Biochemist: The target is a DUF7878 domain-containing protein from Chitinophaga: MVKITFQITDTPTADTGLDALAYMEGDMQIHLHNTLFVSLPRTLLLDFAGFAQRWLDNHETSPSAYLPMNQEEAVLSIEKAGAGHYRITAANAEKGDFPPVKEEHVAEAFAKFLDELEKELRK

The starting nanobody, numbered sequentially rather than by an antibody scheme, is: QVQLVESGGGLVQPGRSLRLSCAASGYTSKILREAWYRQAPGKQRELVASITTGGRTNYADSVKGRFTISRDNGKNTVYLQMNSLKPEDTAVYYCNVYLNEYWGQGTQVTVSS

The predicted pose of the binder on its target:
């Protein structure tokens, strides 16, 4: 099972001439098999949304790594690990054994993340 | 495959109006935010306007009061209404979603006498 949760922590004001939504931040948590796998503080939520949407649209053609737009190294990688299964790794992952997850569980978690973020943006 | 197609550009006289459209196809989920960027010759690409799925908008100072971004609720189409056009608005206009992920091919807007 894969579960992604987040809490919005900072939404910059729009009056700087910047795209303020590009810099909306949240603390994000990913659970694998009902166990905390990684905490990603101060994540640019719309930046991660683009990664999630790209994975949903076309994840079979290449390994997927999330490289935040404000960082030089990937913080999260999703690699195929057998038919219909993916291994998720992260630089700051919790210690433990996290076996591969099913494709549909990753897709469901990304879709739910996008749906929950959409609800926040409607407020 | 997600695709964005811009249309509605052209050559117009100063003071006139144009309406740009961005049609999105191939999406599997809701689009959270759309934006228009523009790039004039010799300049960097700059944000013009953005709109969230909830209708919150943001505009560059140079276009506030003249340009309006909007979305058609029944379609995956976003519009940029450009009024009181100036020669300084001459640029290629690009539609974008998810910041750096999805871009259209661009549509040329030229404002000249």
């Amino acid at each position: 099972m894969v579960k992604i949760t987040f809490q919005i922590t900072d939404t910059p004001t729009a009056d700087t001439g910047l795209d303020a939504l590009a810099y909306m931040e949240g603390d994000m948590q990913i659970h694998l098999h009902n166990t905390l796998f990684v905490s990603l503080p101060r994540t640019l939520l719309l930046d991660f949304a683009g990664f999630a949407q790209r994975w949903l649209d076309n994840h079979e053609t290449s390994p997927s790594a999330y490289l935040p737009m404000n960082q030089e190294e990937a913080v999260l990688s999703i690699e195929k690990a057998g038919a219909g299964h993916y291994r998720i790794t992260a630089a700051n992952a919790e210690k433990g054994d996290f076996p591969p997850v099913k494709e549909e569980h990753v897709a469901e978690a990304f879709a739910k993340f996008l749906d929950e973020l959409e609800k926040e943006l409607r407020k | 495959q997600v695709q964005l197609v811009e249309s509605g550009g052209g050559l117009v006289q100063p003071g006139r109006s144009l309406r740009l459209s961005c049609a999105a196809s191939g999406y599997t989920s809701k689009i959270l935010r759309e934006a228009w960027y523009r790039q004039a010759p010799g300049k960097q690409r700059e944000l013009v306007a953005s709109i969230t799925t909830g209708g919150r908008t943001n505009y560059a100072d140079s276009v506030k009061g003249r340009f309006t971004i909007s979305r058609d609720n029944g379609k995956n189409t976003v519009y940029l209404q450009m009024n009181s056009l100036k020669p300084e608005d001459t640029a290629v206009y690009y539609c974008n979603v998810y910041l750096n992920e999805y871009w259209g091919q661009g549509t040329q807007v030229t404002v000249s006498s």

Structural biologist: All structures and outcomes here are computed, with binding judged from predicted interfaces rather than measured.

Biochemist: The first trial pairs R33G in the nanobody's CDR1 with E101D in CDR3. How does it fare?

Structural biologist: It ranks lower than the starting design, which remains the baseline. There, Arg33 forms a salt bridge with the target's Asp19, and Glu101 with its Arg54. Glycine removes one charge and aspartate shortens the other's reach, but the variant cannot be placed reliably, and either edit could be responsible.

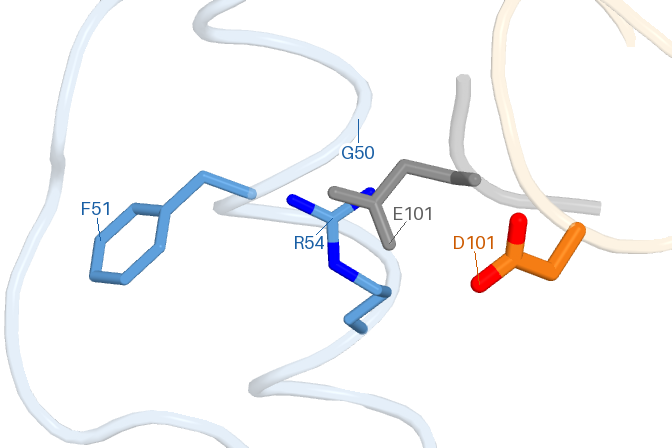
E101D near the target's Gly50, Phe51 and Arg54, with the old side chain gray, the new one orange and target residues blue. These views use one predicted model apiece and draw its polar contacts as dashes; some don't hold up in repeat predictions, and the text doesn't count them.

Biochemist: What about Y98H in CDR3?

Structural biologist: It is predicted to bind more weakly. Tyr98 lies against a target helix at Ala49, Gly50 and Gln53. Histidine's polar ring may suit that patch poorly, though the pose is too uncertain to tell.

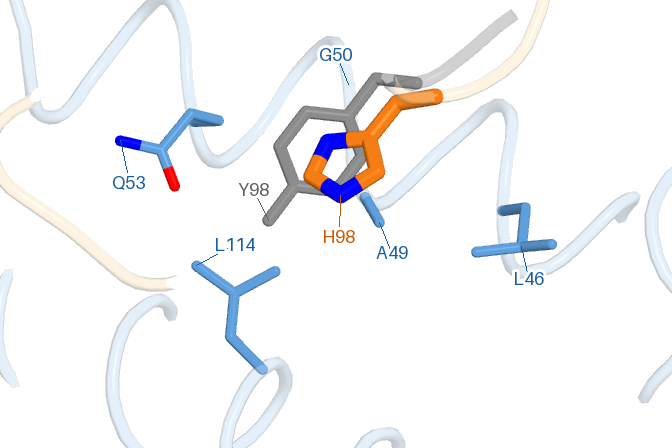
Y98H with the target's Ala49, Gly50 and Gln53.

Biochemist: And E101Y?

Structural biologist: The ranking is about the same, so Glu101 stays. Tyrosine gives up the salt bridge but rests against the target's Gly50, Phe51 and Arg54. Ring contact plausibly makes up for the lost charge pair.

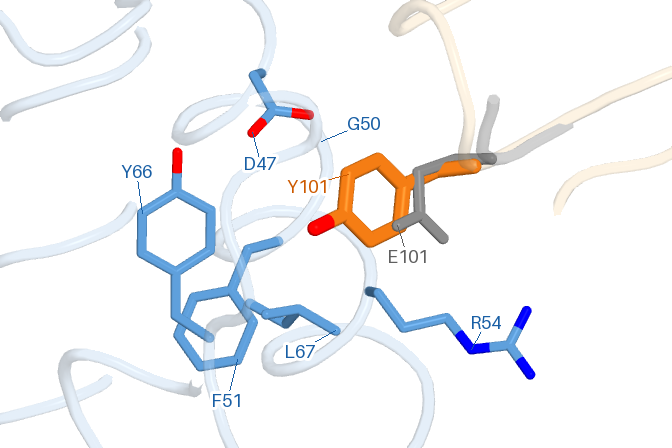
E101Y with the target's Gly50, Phe51 and Arg54.

Biochemist: Next comes G54Y in CDR2, together with Y98L.

Structural biologist: That pair ranks far lower and yields no dependable pose. The binder's Gly54 only grazes the target's Leu121 and Arg122, and tyrosine there might crowd the interface or strain the loop. Leucine also changes the shape presented to the helix around the target's Gly50, so the cause is unresolved.

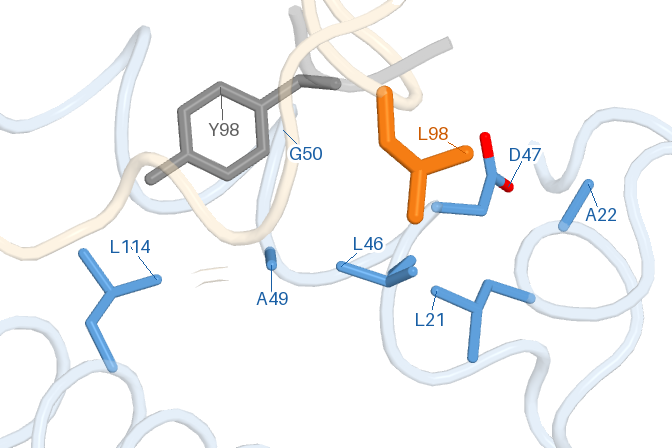
Y98L, laid onto the baseline's pose, near the target's Leu46, Ala49 and Gly50.

Biochemist: What happens with S29F and K30S in CDR1?

Structural biologist: Predicted binding is far weaker. The edits remove Ser29's hydroxyl, where the baseline hydrogen-bonds to the target's Gln53, and Lys30's salt bridge to its Glu118. Without a trustworthy model of this complex, their effects cannot be separated.

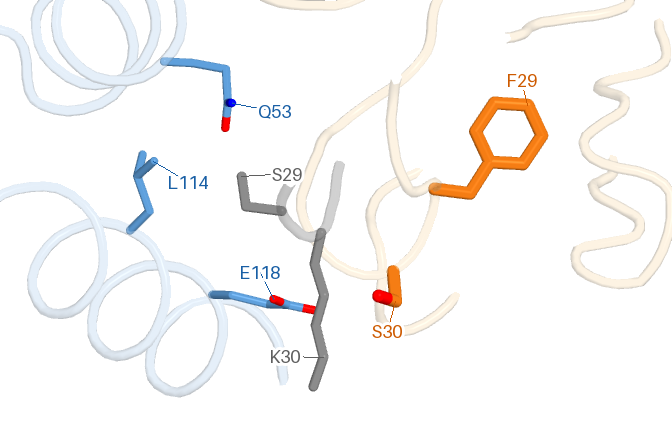
S29F and K30S with the target's Gln53, Leu114 and Glu118.

Biochemist: How about S29Y alone?

Structural biologist: It is predicted to bind more tightly and becomes the baseline. Where serine bonded only to the target's Gln53, Tyr29 holds that residue through its backbone and reaches across to Leu114 and Asp115, hydrogen-bonding to both the side chain and backbone of Asp115. Bridging two helices probably helps, although some contacts elsewhere disappear, including the bond from the binder's Thr53 to the target's Arg122.

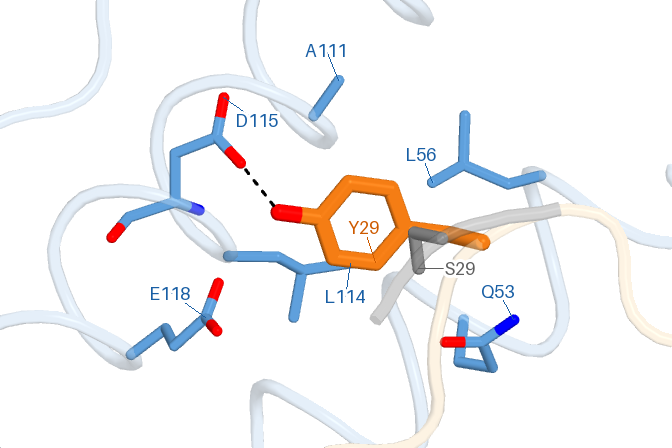
S29Y with the target's Gln53, Leu114 and Asp115.

Biochemist: Now L99V and N100Q, neighbors in CDR3?

Structural biologist: Together they rank higher, and both carry forward. Val99 retains leucine's contacts with the target's Ala22 and Met69 but loses Leu46 and Asp47. Meanwhile, Asn100 hardly reached the target, whereas the longer Gln100 hydrogen-bonds to Asp47 and the Leu67 backbone and leans on Met69. That reach is an appealing explanation, but this trial does not isolate it.

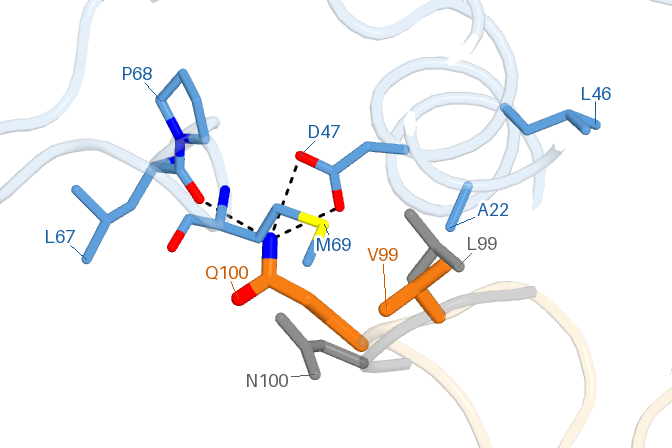
L99V and N100Q with the target's Ala22, Asp47, Leu67 and Met69.

Biochemist: What does R33Y do?

Structural biologist: Tighter binding is predicted, so Tyr33 joins the baseline. Arginine paired with the target's Asp19 and touched Leu46. Tyrosine gives up the salt bridge and settles against Ala22 and Leu46. I infer that this nonpolar patch is better served by a ring than by a charged group.

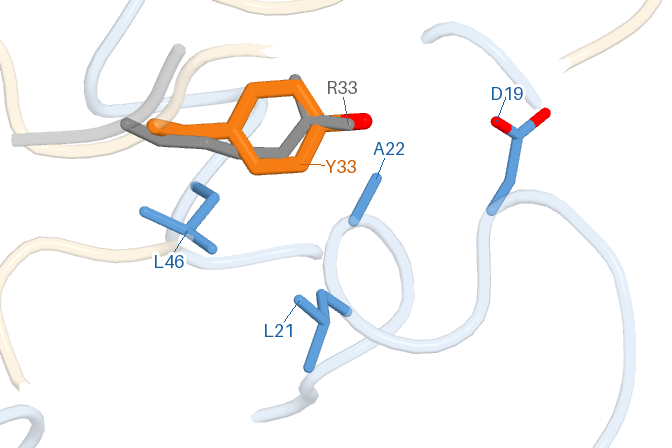
R33Y with the target's Asp19, Leu21, Ala22 and Leu46.

Biochemist: And next door, L32A?

Structural biologist: This one ranks far lower. Leu32 nestles among the target's Leu114, Leu117, Glu118 and Leu121, while alanine reaches only Glu118. The leucine cluster is left without its hydrophobic partner, which likely explains much of the drop. The binder's Thr28 also loses a hydrogen bond to the target's Asp57, suggesting that the effect spreads along CDR1.

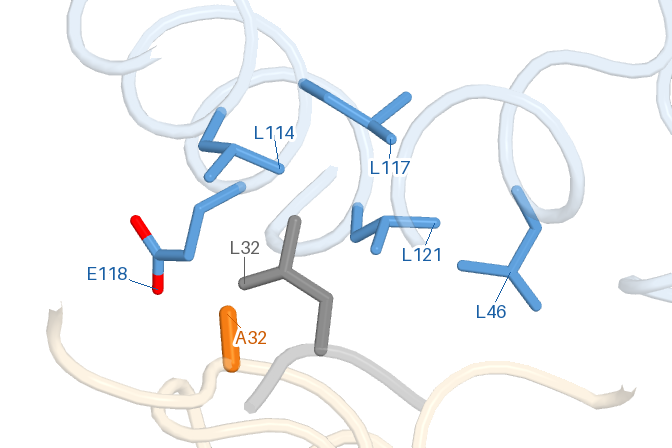
L32A with the target's Leu114, Leu117, Glu118 and Leu121.

Biochemist: Back at position 98, what about Y98T?

Structural biologist: Predicted binding is essentially unchanged, and Tyr98 stays. Threonine still meets the target's Gly50 and Gln53, though not Ala49, and the binder's Lys30 gains a salt bridge to the target's Asp115. So a ring is not required. The contacts don't explain why threonine is tolerated when histidine is not.

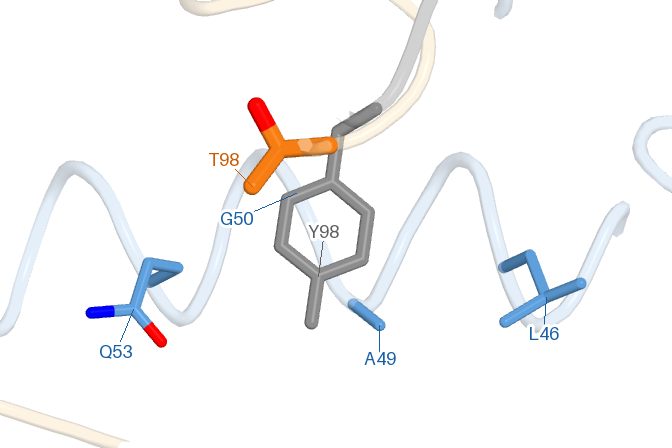
Y98T with the target's Ala49, Gly50 and Gln53.

Biochemist: How do T52D and N58F fare in CDR2?

Structural biologist: They rank higher and form the new baseline. Asp52 touches the target's Leu21 and Leu121, just as threonine did. Asn58 touched Leu21, whereas Phe58 lies along Leu18 and Asp19 in the same target loop. The binder's Thr53 also hydrogen-bonds to the target's Arg122 again. A broad ring covering the loop could help, but the gain belongs to the pair.

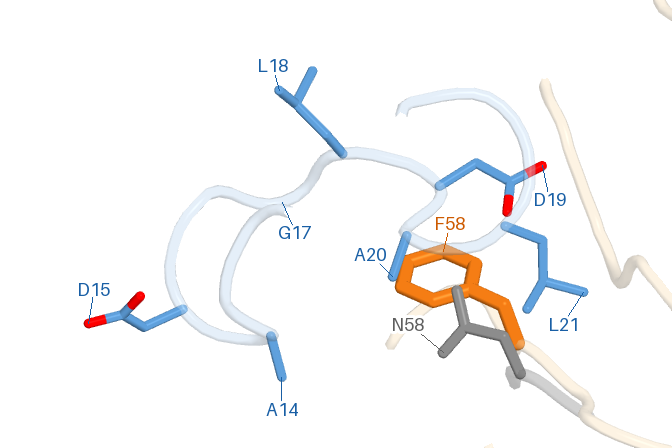
N58F with the target's Leu18, Asp19 and Leu21.

Biochemist: What about Y29F with T53V, removing a hydroxyl from each?

Structural biologist: The result ranks about level, and the baseline stands. Phe29 touches the target's Gln53 but loses Leu114 and Asp115. Val53 stays against Glu118, Leu121 and Arg122 without threonine's hydrogen bond. A new salt bridge from the binder's Lys30 to the target's Asp115 may compensate. Neither hydroxyl looks indispensable, and phenylalanine is tolerated at 29 in this setting, which casts some suspicion on K30S in the earlier pair.

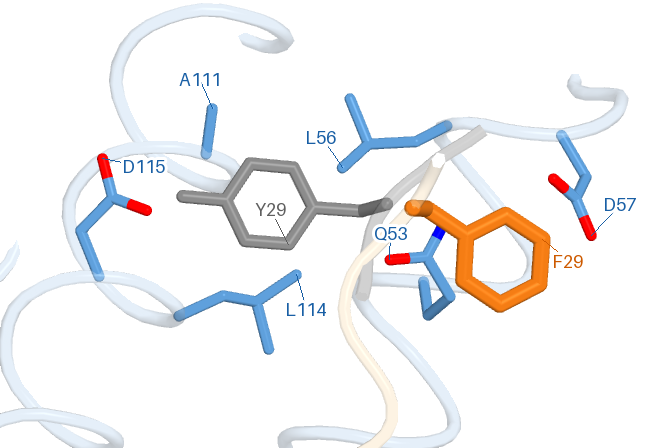
Y29F with the target's Gln53, Leu114 and Asp115.

Biochemist: And S50V in CDR2 with Y102S in CDR3?

Structural biologist: The prediction is for far weaker binding, with no reliable placement. In the baseline, Ser50 hydrogen-bonds to the target's Asp19 and Tyr102 to its Asp57. Valine has no hydroxyl to offer, and serine is probably too short to replace tyrosine. Either loss, or both, could matter.

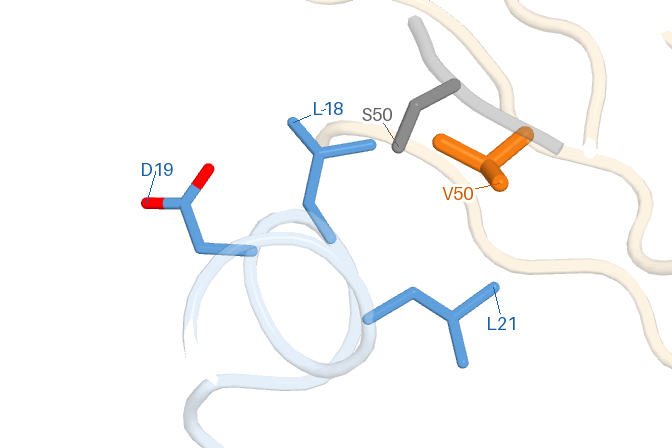
S50V with the target's Leu18, Asp19 and Leu21.

Biochemist: What does E101H give?

Structural biologist: Much the same ranking, so glutamate remains. Histidine replaces the salt bridge with hydrogen bonds to the target's Asp47, Phe51 and Arg54, some through backbone atoms, and lies over Gly50. As with tyrosine, different contacts seem to substitute for the charge, but a busier interface does not necessarily rank higher.

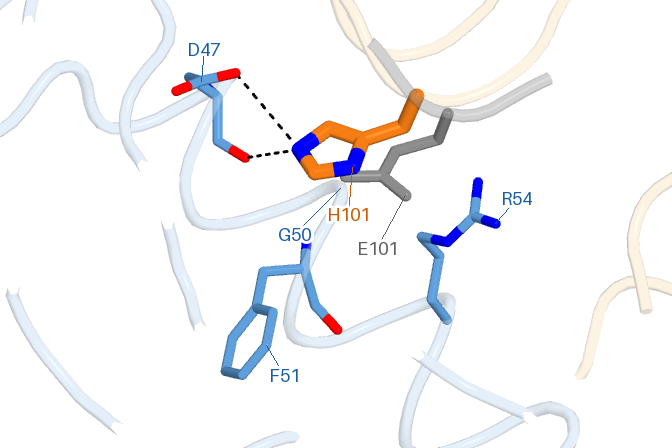
E101H with the target's Asp47, Gly50, Phe51 and Arg54.

Biochemist: And Q100I?

Structural biologist: It is predicted to bind more weakly. Isoleucine cannot make glutamine's hydrogen bonds to the target's Asp47 and Leu67 backbone, and it only brushes those residues and Met69. This single edit supports the idea that position 100 benefits from a long polar side chain.

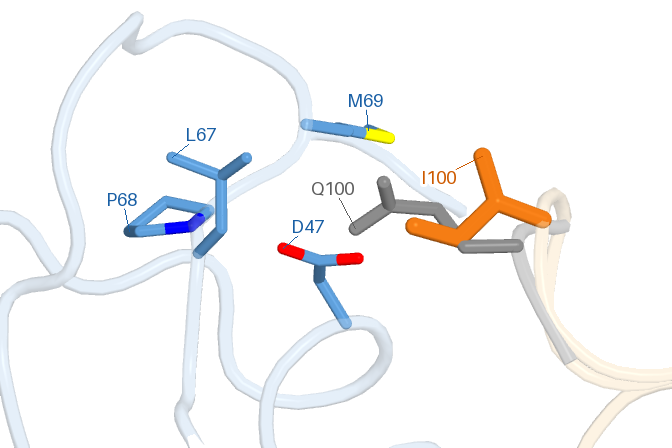
Q100I with the target's Asp47, Leu67 and Met69.

Biochemist: What about Y27G in CDR1 with F58L?

Structural biologist: That ranks lower. Tyr27 has little direct contact, yet in this variant its neighbor Thr28 loses its hold on the target's Asp57, perhaps because glycine loosens the loop. Leu58 also shifts from the target's Leu18 and Asp19 to Ala20 and Leu21. Either change could account for the decline.

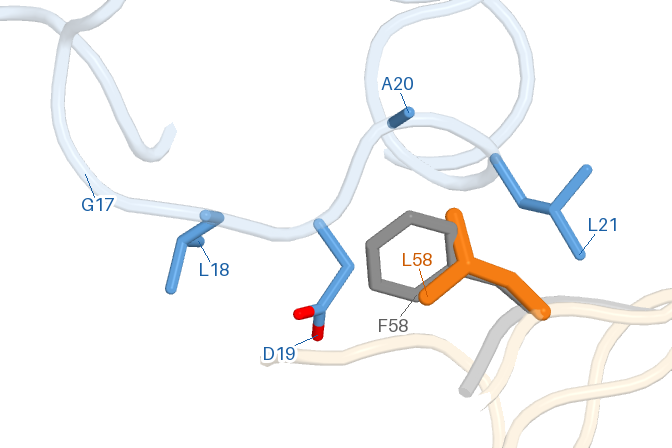
F58L with the target's Leu18, Asp19, Ala20 and Leu21.

Biochemist: Which design comes out best overall?

Structural biologist: The one carrying S29Y, R33Y, T52D, N58F, L99V and N100Q. It ranks far higher than the start, and its interface is predicted with confidence. Its sequence is: QVQLVESGGGLVQPGRSLRLSCAASGYTYKILYEAWYRQAPGKQRELVASIDTGGRTFYADSVKGRFTISRDNGKNTVYLQMNSLKPEDTAVYYCNVYVQEYWGQGTQVTVSS

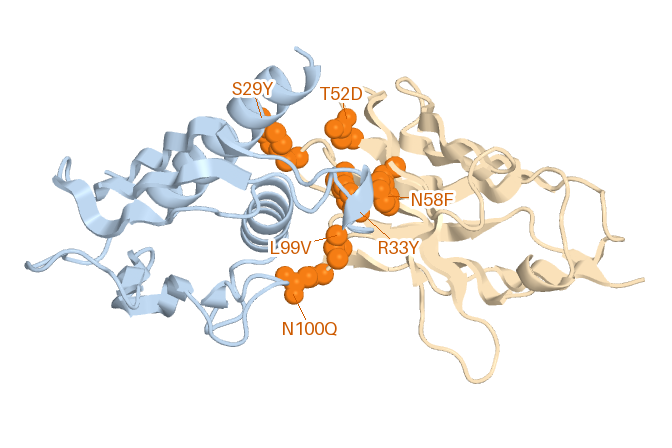
The final complex, with the target pale blue, the binder pale orange and side chains that differ from the start as orange spheres.

Biochemist: So what does this target want from a binder?

Structural biologist: The predictions favor hydrophobic contact surrounded by polar groups with enough reach. In CDR1, they favor leucine at 32 against the target's Leu114 and Leu117, tyrosine at 29 spanning its Gln53 and Asp115, and tyrosine at 33, which in the final model covers its Leu21, Ala22 and Leu46 and hydrogen-bonds to Asp19. In CDR3, they favor glutamine at 100 reaching the target's Asp47 and Leu67 backbone.

Evidence from paired edits is less certain, but supports keeping the binder's Asp52 with Phe58 along the target's loop, Lys30 opposite Glu118, and the hydroxyls of Ser50 and Tyr102 facing Asp19 and Asp57. Binder position 101 accepts glutamate, tyrosine or histidine, and 98 accepts tyrosine or threonine.

The predictions disfavor alanine at 32, isoleucine at 100 and histidine at 98, along with the tested pairs that put glycine at 27 or 33, or tyrosine at 54.